The starting design is a 125-residue nanobody directed at a DUF2917 family protein from Seleniivibrio.

Target sequence: MTTKQELRLKRFQTKGFEDARSISIYCTEGSLWVTAGNSLGDRVVYAGKEIHIIASGKVVVEALADSVSFVTVMADMPQPHAKTADNN

Starting nanobody sequence: QVQLVESGGGSVQAGGSLRLSCVASGDTALIGLVGWFRQAPGKEREGVAALTTFDGSTYYADSVKGRFTVSLDNAKNTVYLQMNSLKPEDTALYYCAASYWATSDVFEPEQYDYWGQGTQVTVSA

Predicted complex (target, then binder):
């Protein structure tokens, strides 16, 4: 499942992305501090720059200045048995 | 943690070919960017070729386009640099580098967290 969103953050606001298989972040205004779990570390993404990471855990984006970015997330498909919750 | 080991360097006459190998070990499944750098005596380290693993895109310095090819064998955790039509100017210590993060600045050394020890390539006239 792929989702695309415009992400607008005021300075020091954060946004978390859970369960992403991969994430791509294109920063158009401001700058972002991006951290990823499983010892993957961090990067700062400045305006005009893009990063991509193959992730297996949580990714956190924090605005270092008022920022605009475009985020693409690829995640696993939801399991089909969750679609039968009405027979529980 | 990733460890990188280069091999395949050596001496060759101008016009010849060499293939460098870089074997990755450790936490390799999440590597997003691999790159080849080189440093000649008295010069700064420069990016030569790079590959983003998520889509297989390749990038080359202008000085090597059409002569060098970077490739990845995921089954062997090995990155290759095929170097054809070698010139004396290609003489350098060649390094493999890796990062979990793929960025647009693929030839900036600071974008890479893990480095090999280097393998020497010498091209004689």
């Amino acid at each position: 499942m792929t989702t695309k969103q415009e992400l607008r953050l005021k300075r020091f606001q954060t946004k978390g992305f859970e369960d992403a298989r991969s994430i791509s972040i294109y920063c158009t205004e401001g700058s972002l501090w991006v951290t990823a779990g499983n010892s993957l570390g961090d990067r700062v993404v400045y305006a005009g720059k893009e990063i991509h990471i193959i992730a297996s855990g949580k990714v956190v984006v924090e605005a270092l200045a008022d920022s605009v970015s475009f985020v693409t997330v690829m995640a696993d498909m939801p399991q089909p048995h969750a679609k039968t919750a009405d027979n529980n | 943690q990733v460890q990188l080991v280069e091999s395949g360097g050596g001496s060759v006459q101008a016009g010849g070919s060499l293939r460098l190998s870089c074997v990755a070990s450790g936490d390799t499944a999440l590597i997003g960017l691999v790159g080849w750098f080189r440093q000649a005596p008295g010069k700064e380290r420069e990016g030569v070729a790079a590959l983003t693993t998520f889509d297989g895109s390749t990038y080359y310095a202008d000085s090597v386009k059409g002569r060098f090819t970077v490739s990845l064998d995921n089954a062997k955790n090995t990155v290759y640099l095929q170097m054809n039509s070698l010139k004396p100017e290609d003489t350098a210590l060649y390094y493999c580098a890796a990062s979990y993060w793929a960025t647009s600045d693929v030839f900036e050394p600071e974008q890479y967290d893990y480095w090999g020890q280097g393998t020497q390539v010498t091209v004689s006239a």

The nanobody sits mainly on its CDR3 loop. Its Trp101 packs among target residues including Val34, Ala36, Leu40, Arg43, Ile51 and Ile53, and hydrogen-bonds to the Leu40 backbone. Binder Ala102 and Ser104 pair backbone to backbone with target strand residues His52 and Glu50. Binder Ser99 and Asp113 engage target Arg43, while binder Asp105 forms a salt bridge with target Lys49. Leu30 of CDR1 and Phe54 of CDR2 add packing.

Numbering runs sequentially along each chain rather than following an antibody scheme, and all mutations are in the nanobody. Nothing here has been made or assayed, so structures and binding effects alike are predictions. The starting design is the initial running best.

With S104N, predicted affinity is essentially unchanged. The CDR3 asparagine keeps the backbone pairing with target Glu50 and adds a hydrogen bond to that backbone, but binder Thr103 loses its packing on target Ile51. Gain and loss may cancel, and the mutation is not kept.

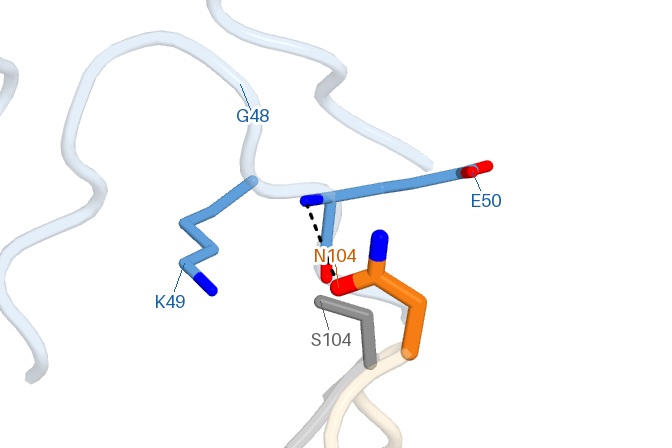
S104N is shown near target Gly48, Lys49 and Glu50, with the old side chain gray, the new one orange and target residues blue. In every panel, a dashed line is a polar contact in that particular model; a bond that most other predictions lack is treated as absent in the text.

A102L gives a far poorer predicted binder. Binder Ala102 both pairs with and packs against target His52, whereas the leucine design has no reliable docked structure. There is probably little room for a larger side chain where the two backbones meet.

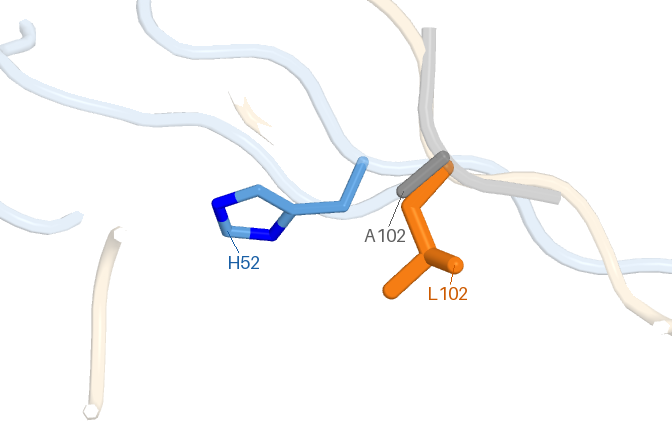
A102L is shown beside target His52.

For F54L+Y100F+Y112F, the predicted effect is negative. Binder Leu54 still touches target His52, binder Phe100 still touches target Leu40, and position 112 has no persistent contact either way. The design gives up an aromatic ring and two hydroxyls, but the contacts do not explain the decline.

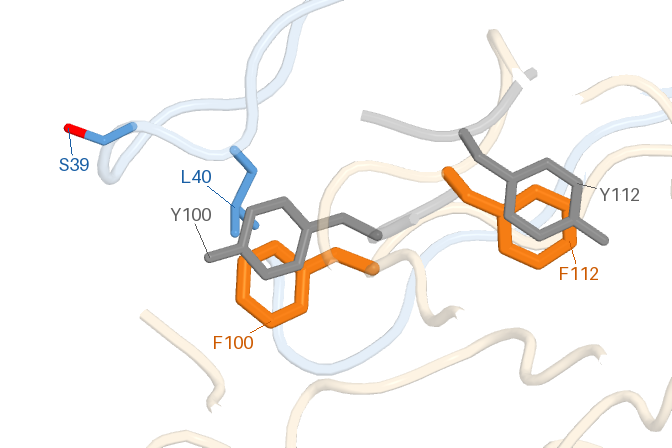
Y100F and Y112F are shown with target Ser39 and Leu40.

T103V leaves predicted binding about level. Valine resembles threonine in shape and packs on the same target residue, Ile51, so the hydroxyl seems dispensable in this setting. Binder Leu30 loses contact with target Leu40, and the starting design remains the running best.

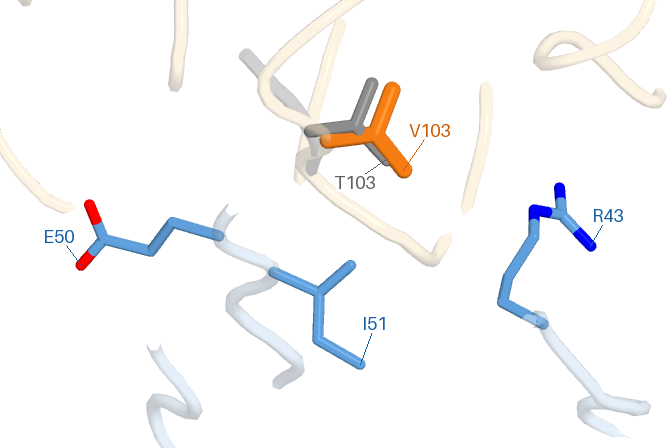
T103V is shown among target Arg43, Glu50 and Ile51.

Predicted affinity falls sharply with W101D. The binder's indole spans a largely hydrophobic patch that includes target Val34, Leu40, Ile51 and Ile53, and without it no dependable pose emerges. A short, charged aspartate presumably cannot fill that space and would be costly to bury near target Asp42.

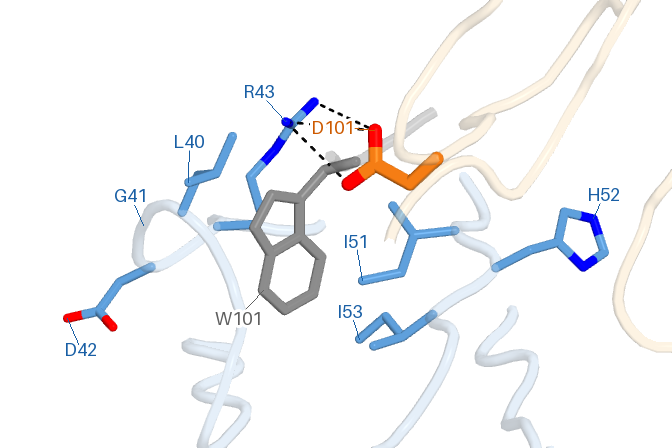
W101D is shown against target Leu40 through Arg43 and Ile51 through Ile53.

L30F has no appreciable predicted effect and is set aside. The larger CDR1 side chain retains target Leu40 and Ile54 and also reaches Ser56. Meanwhile, binder Trp101 stops packing on target Leu40, as does binder Ala102 on target His52, which may offset the extra reach.

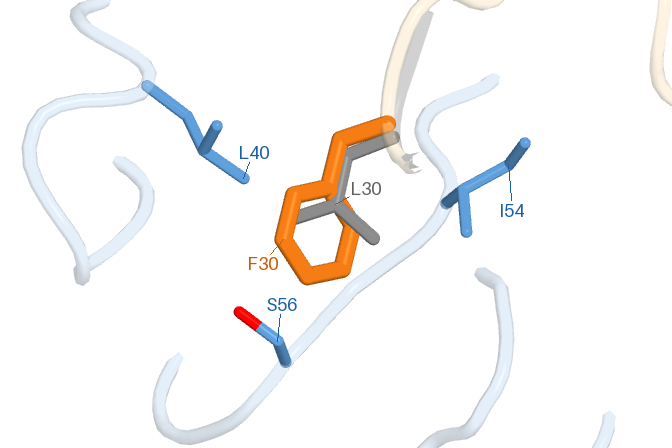
L30F is shown with target Leu40, Ile54 and Ser56.

With T103V+S104N, predicted binding is weaker, although each mutation is neutral alone. Binder Asn104 packs on target Lys49 and Glu50 and bonds to the Glu50 backbone, but binder Val103 now only grazes target Glu50 and Ile51. These neighbors may compete for their preferred placement along the strand.

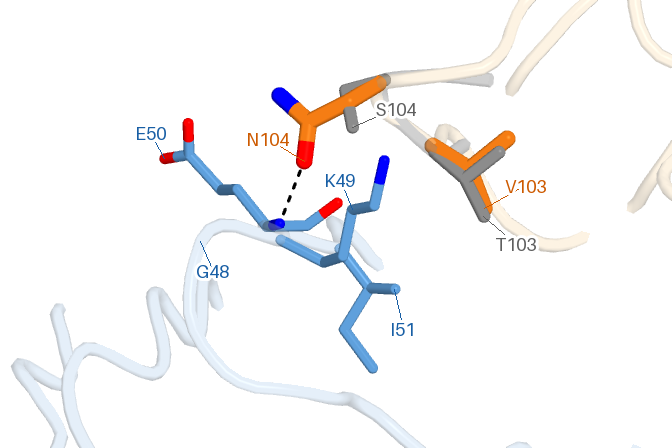
S104N and T103V are shown along target Gly48 through Ile51.

The predicted effect of L30F+G32H+T103R is strongly negative. No credible complex is obtained, so the new contacts are unknown. Since L30F is tolerated alone, suspicion falls on histidine replacing a glycine close to target Ile54, or on arginine replacing a threonine against target Ile51. The design does not separate these possibilities.

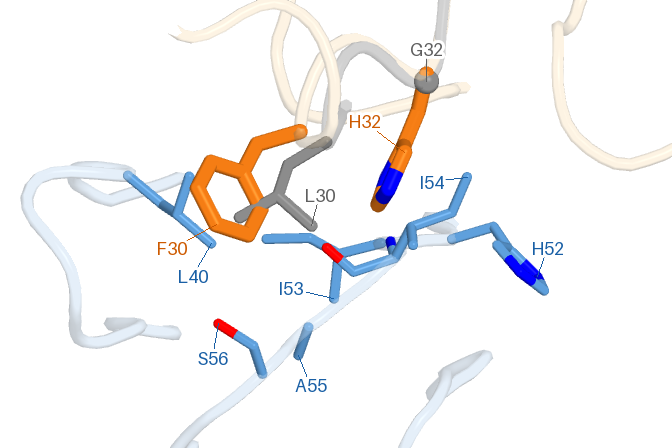
L30F and G32H are laid onto the earlier design's pose, near target Leu40 and His52 through Ser56.

S99H is a much poorer predicted binder. The small CDR3 serine hydrogen-bonds to target Arg43, while the histidine design cannot be placed with confidence. An imidazole may be too bulky beside this arginine, which also meets binder Trp101 and Asp113.

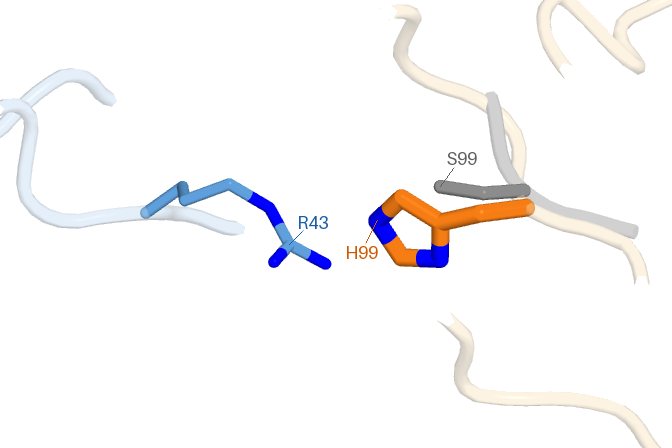
S99H is shown beside target Arg43.

Under F54V+W101D, predicted affinity drops steeply. The design shrinks the CDR2 side chain that covers target His52 and removes the central tryptophan, leaving no trustworthy pose. W101D does comparable damage alone, so little can be learned about the valine.

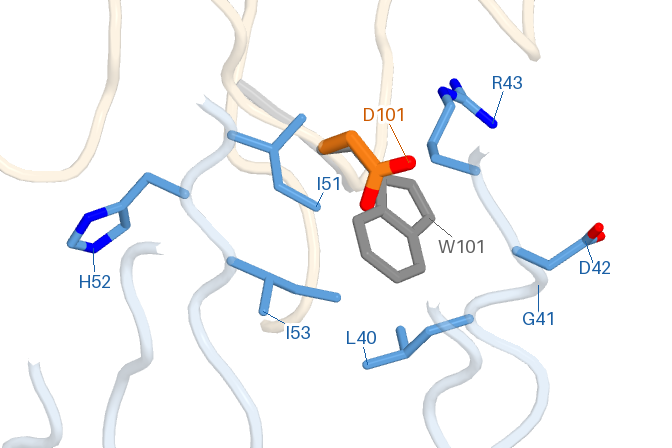
W101D is laid onto the earlier design's pose, facing target Leu40 through Arg43 and Ile51 through Ile53.

With G32N+S104N+Q111D, predicted affinity rises. Binder Asn32 packs on target Ile54, which glycine scarcely reached. Binder Asn104 bonds to the backbones of target Gly48 and Glu50 and packs on Lys49 and Glu50. Binder Asp111, replacing a glutamine that only brushed target Arg43, bonds to that arginine through its backbone and forms a salt bridge with target Lys49.

Binder Thr103 shifts from target Ile51 to Lys49, and packing on target Gly41 and His52 is reduced. The added polar contacts plausibly outweigh this, though no single mutation can take the credit. All three carry forward in the new running best.

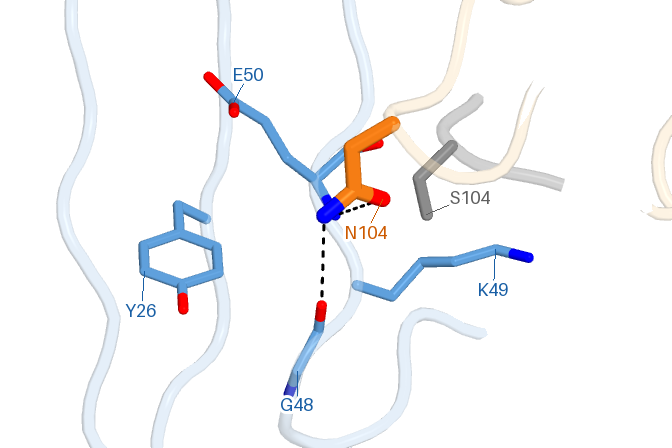
S104N is shown with target Tyr26, Gly48, Lys49 and Glu50.

On this background, T103V makes a poorer predicted binder. Valine packs on target Lys49 as threonine does, and binder Asp111 even gains a salt bridge with target Arg43. The contacts offer no explanation, although the result echoes the earlier pairing of binder Val103 with Asn104.

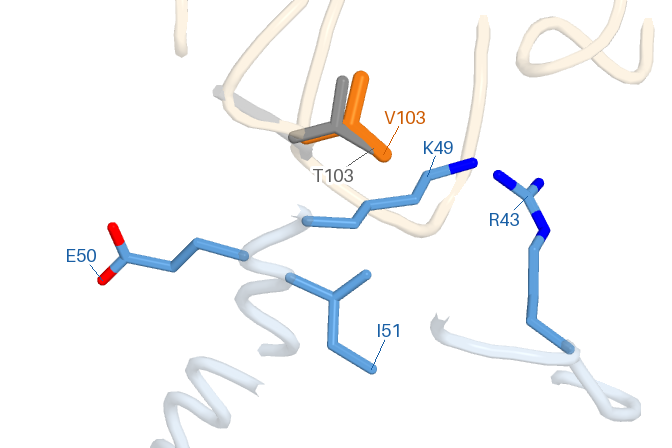
T103V is shown with target Arg43, Lys49, Glu50 and Ile51.

Predicted binding is much weaker with L30N+N104T. The polar binder Asn30 leaves target Leu40 and only skims Ile54. Binder Thr104 packs on target Glu50 but makes none of the asparagine's hydrogen bonds, including the backbone pairing. Binder Ser99 also releases target Arg43, and binder Thr103 and Asp111 release target Lys49, suggesting a general loosening.

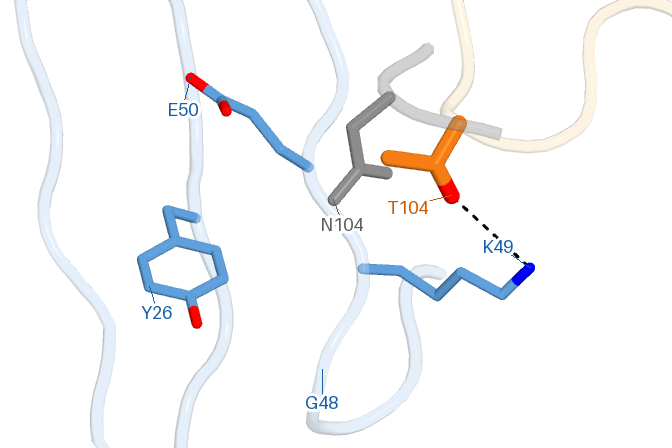
N104T is shown near target Tyr26, Gly48, Lys49 and Glu50.

N32A+A102V has a large negative predicted effect. Binder Ala32 still packs on target Ile54, binder Phe54 now joins it, and binder Val102 keeps the backbone bond to target His52, so the contacts reveal no obvious cause. Crowding at position 102 would fit the A102L result, but losing the CDR1 amide may also matter.

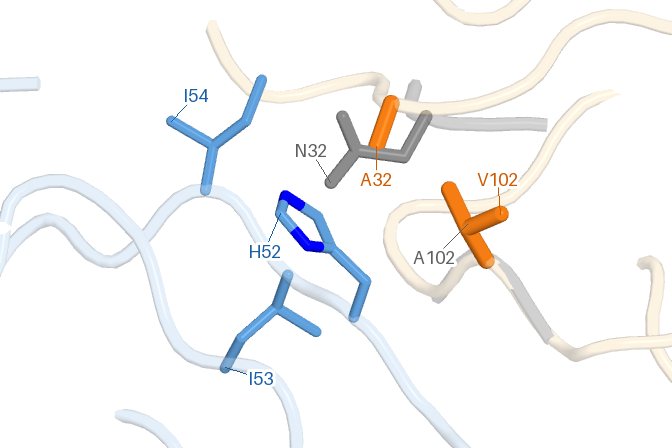
A102V and N32A are shown beside target His52, Ile53 and Ile54.

T53S yields a better predicted binder and becomes the running best. Neither threonine nor serine at this CDR2 position makes lasting contact with the target. Removing the methyl group may help indirectly, perhaps by changing how the loop presents binder Phe54, but the contacts do not show this.

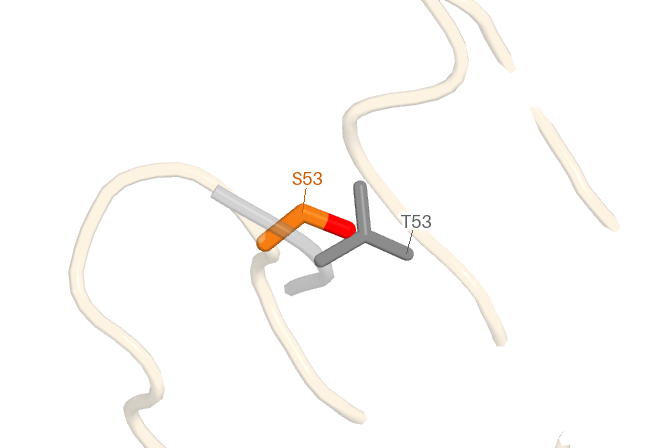
T53S is shown with no target residue close enough to be drawn.

With L30I+N104S, predicted affinity falls a long way. Binder Ile30 holds target Leu40 but loses Ile54. Binder Ser104 keeps its bonds to target Glu50 but reaches neither Gly48 nor Lys49, and the salt bridge to Lys49 passes from binder Asp111 to Asp105. Either shortened reach could contribute.

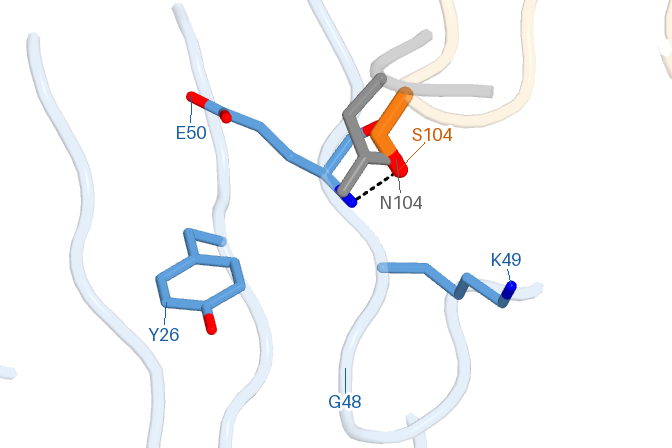
N104S is shown alongside target Tyr26, Gly48, Lys49 and Glu50.

For T52I+T103V, the predicted effect is positive, and both mutations enter the running best. Binder Ile52 has no stable target contact, and binder Val103 packs on target Lys49 as before. However, neighboring binder Phe54 gains target Ser22 and Ile54, while binder Leu30 moves from target Ile54 to Ala55. Because T103V has not helped previously, a reshaped CDR2 is a plausible cause, though T52I is never tested alone.

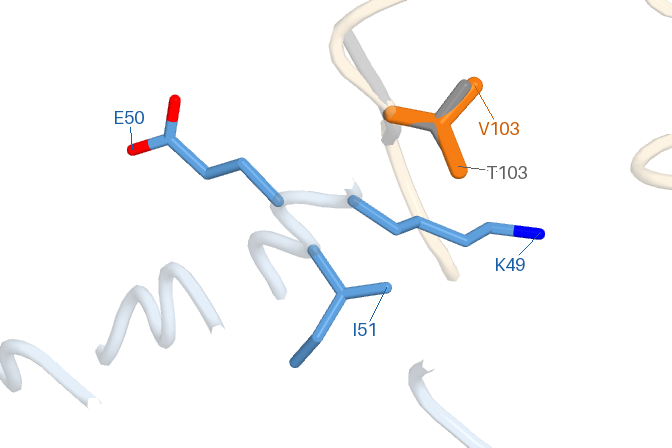
T103V is shown against target Lys49, Glu50 and Ile51.

L30R+V103I+N104V makes predicted binding far weaker. Binder Arg30 retains the leucine's contacts and adds a bond to the target Asn38 backbone, while binder Ile103 moves from target Lys49 to Ile51. Binder Val104 preserves the backbone pairing with target Glu50 but has no amide to donate further bonds. The salt bridge from binder Asp111 also disappears, so losses around target Lys49 may outweigh the CDR1 gain.

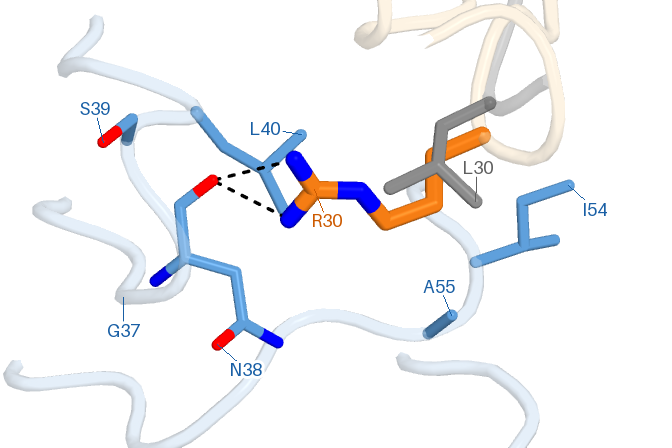
L30R is shown with target Gly37 through Leu40, Ile54 and Ala55.

Predicted affinity falls with D111N. The neutral amide keeps the backbone bond to target Arg43 but loses the salt bridge with Lys49, which binder Asp105 takes over. Binder Ala102 regains packing on target His52, while binder Val103 and Leu30 lose target Lys49 and Ala55, respectively. The two side chains are nearly the same shape, so the charge at position 111 appears to matter.

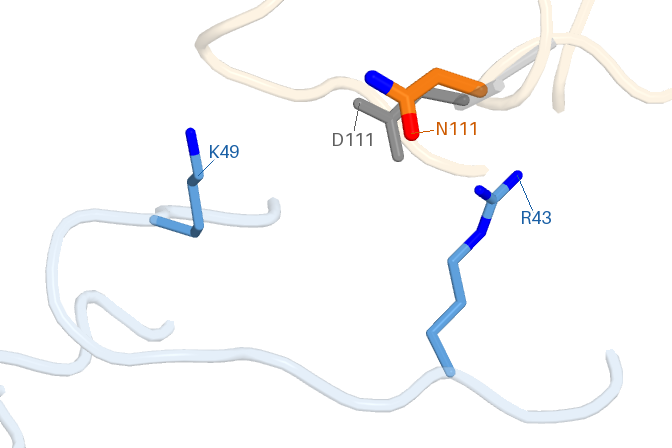
D111N is shown with target Arg43 and Lys49.

The best design overall carries G32N+T52I+T53S+T103V+S104N+Q111D and is a far better predicted binder than the starting nanobody.

Final sequence: QVQLVESGGGSVQAGGSLRLSCVASGDTALINLVGWFRQAPGKEREGVAALISFDGSTYYADSVKGRFTVSLDNAKNTVYLQMNSLKPEDTALYYCAASYWAVNDVFEPEDYDYWGQGTQVTVSA

Its interface is modelled with confidence. In this complex, binder Asn32 hydrogen-bonds to both the backbone and side chain of target His52, and binder Phe54 packs on target Ser22, His52, Ile54 and Met74.

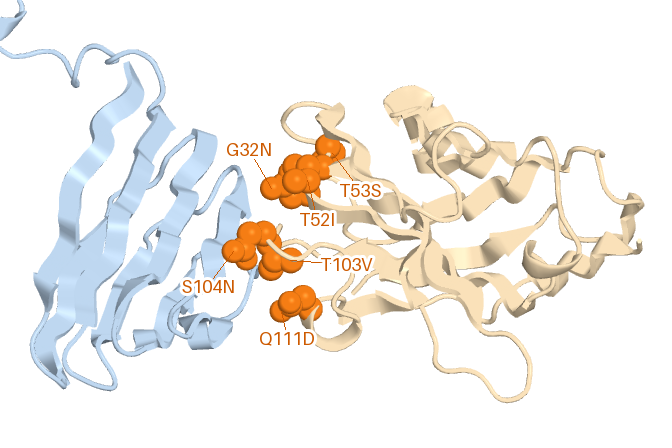
The whole final complex is shown with the target pale blue, the binder pale orange and side chains that differ from the start as orange spheres.

For this target, the predictions favor a CDR3 that sets Trp101 into the hydrophobic patch and pairs with the strand running from target Glu50 to His52. They favor a small alanine at binder position 102 and a serine at 99 facing target Arg43. Acidic side chains suit the two basic target residues, with binder Asp111 on Lys49 and Asp113 on Arg43. Asparagine is preferred at 104 alongside Asp111, although it gives no gain alone and its replacements always accompany a change at 30. The choice between threonine and valine at 103 depends on context.

Around this core, the favored design has a hydrophobic leucine at 30 against target Leu40, asparagine at 32 and phenylalanine at 54 against target His52, and isoleucine and serine at 52 and 53, away from direct contact. The predictions argue against aspartate at 101, added bulk at 99 or 102, and removal of the negative charge at 111.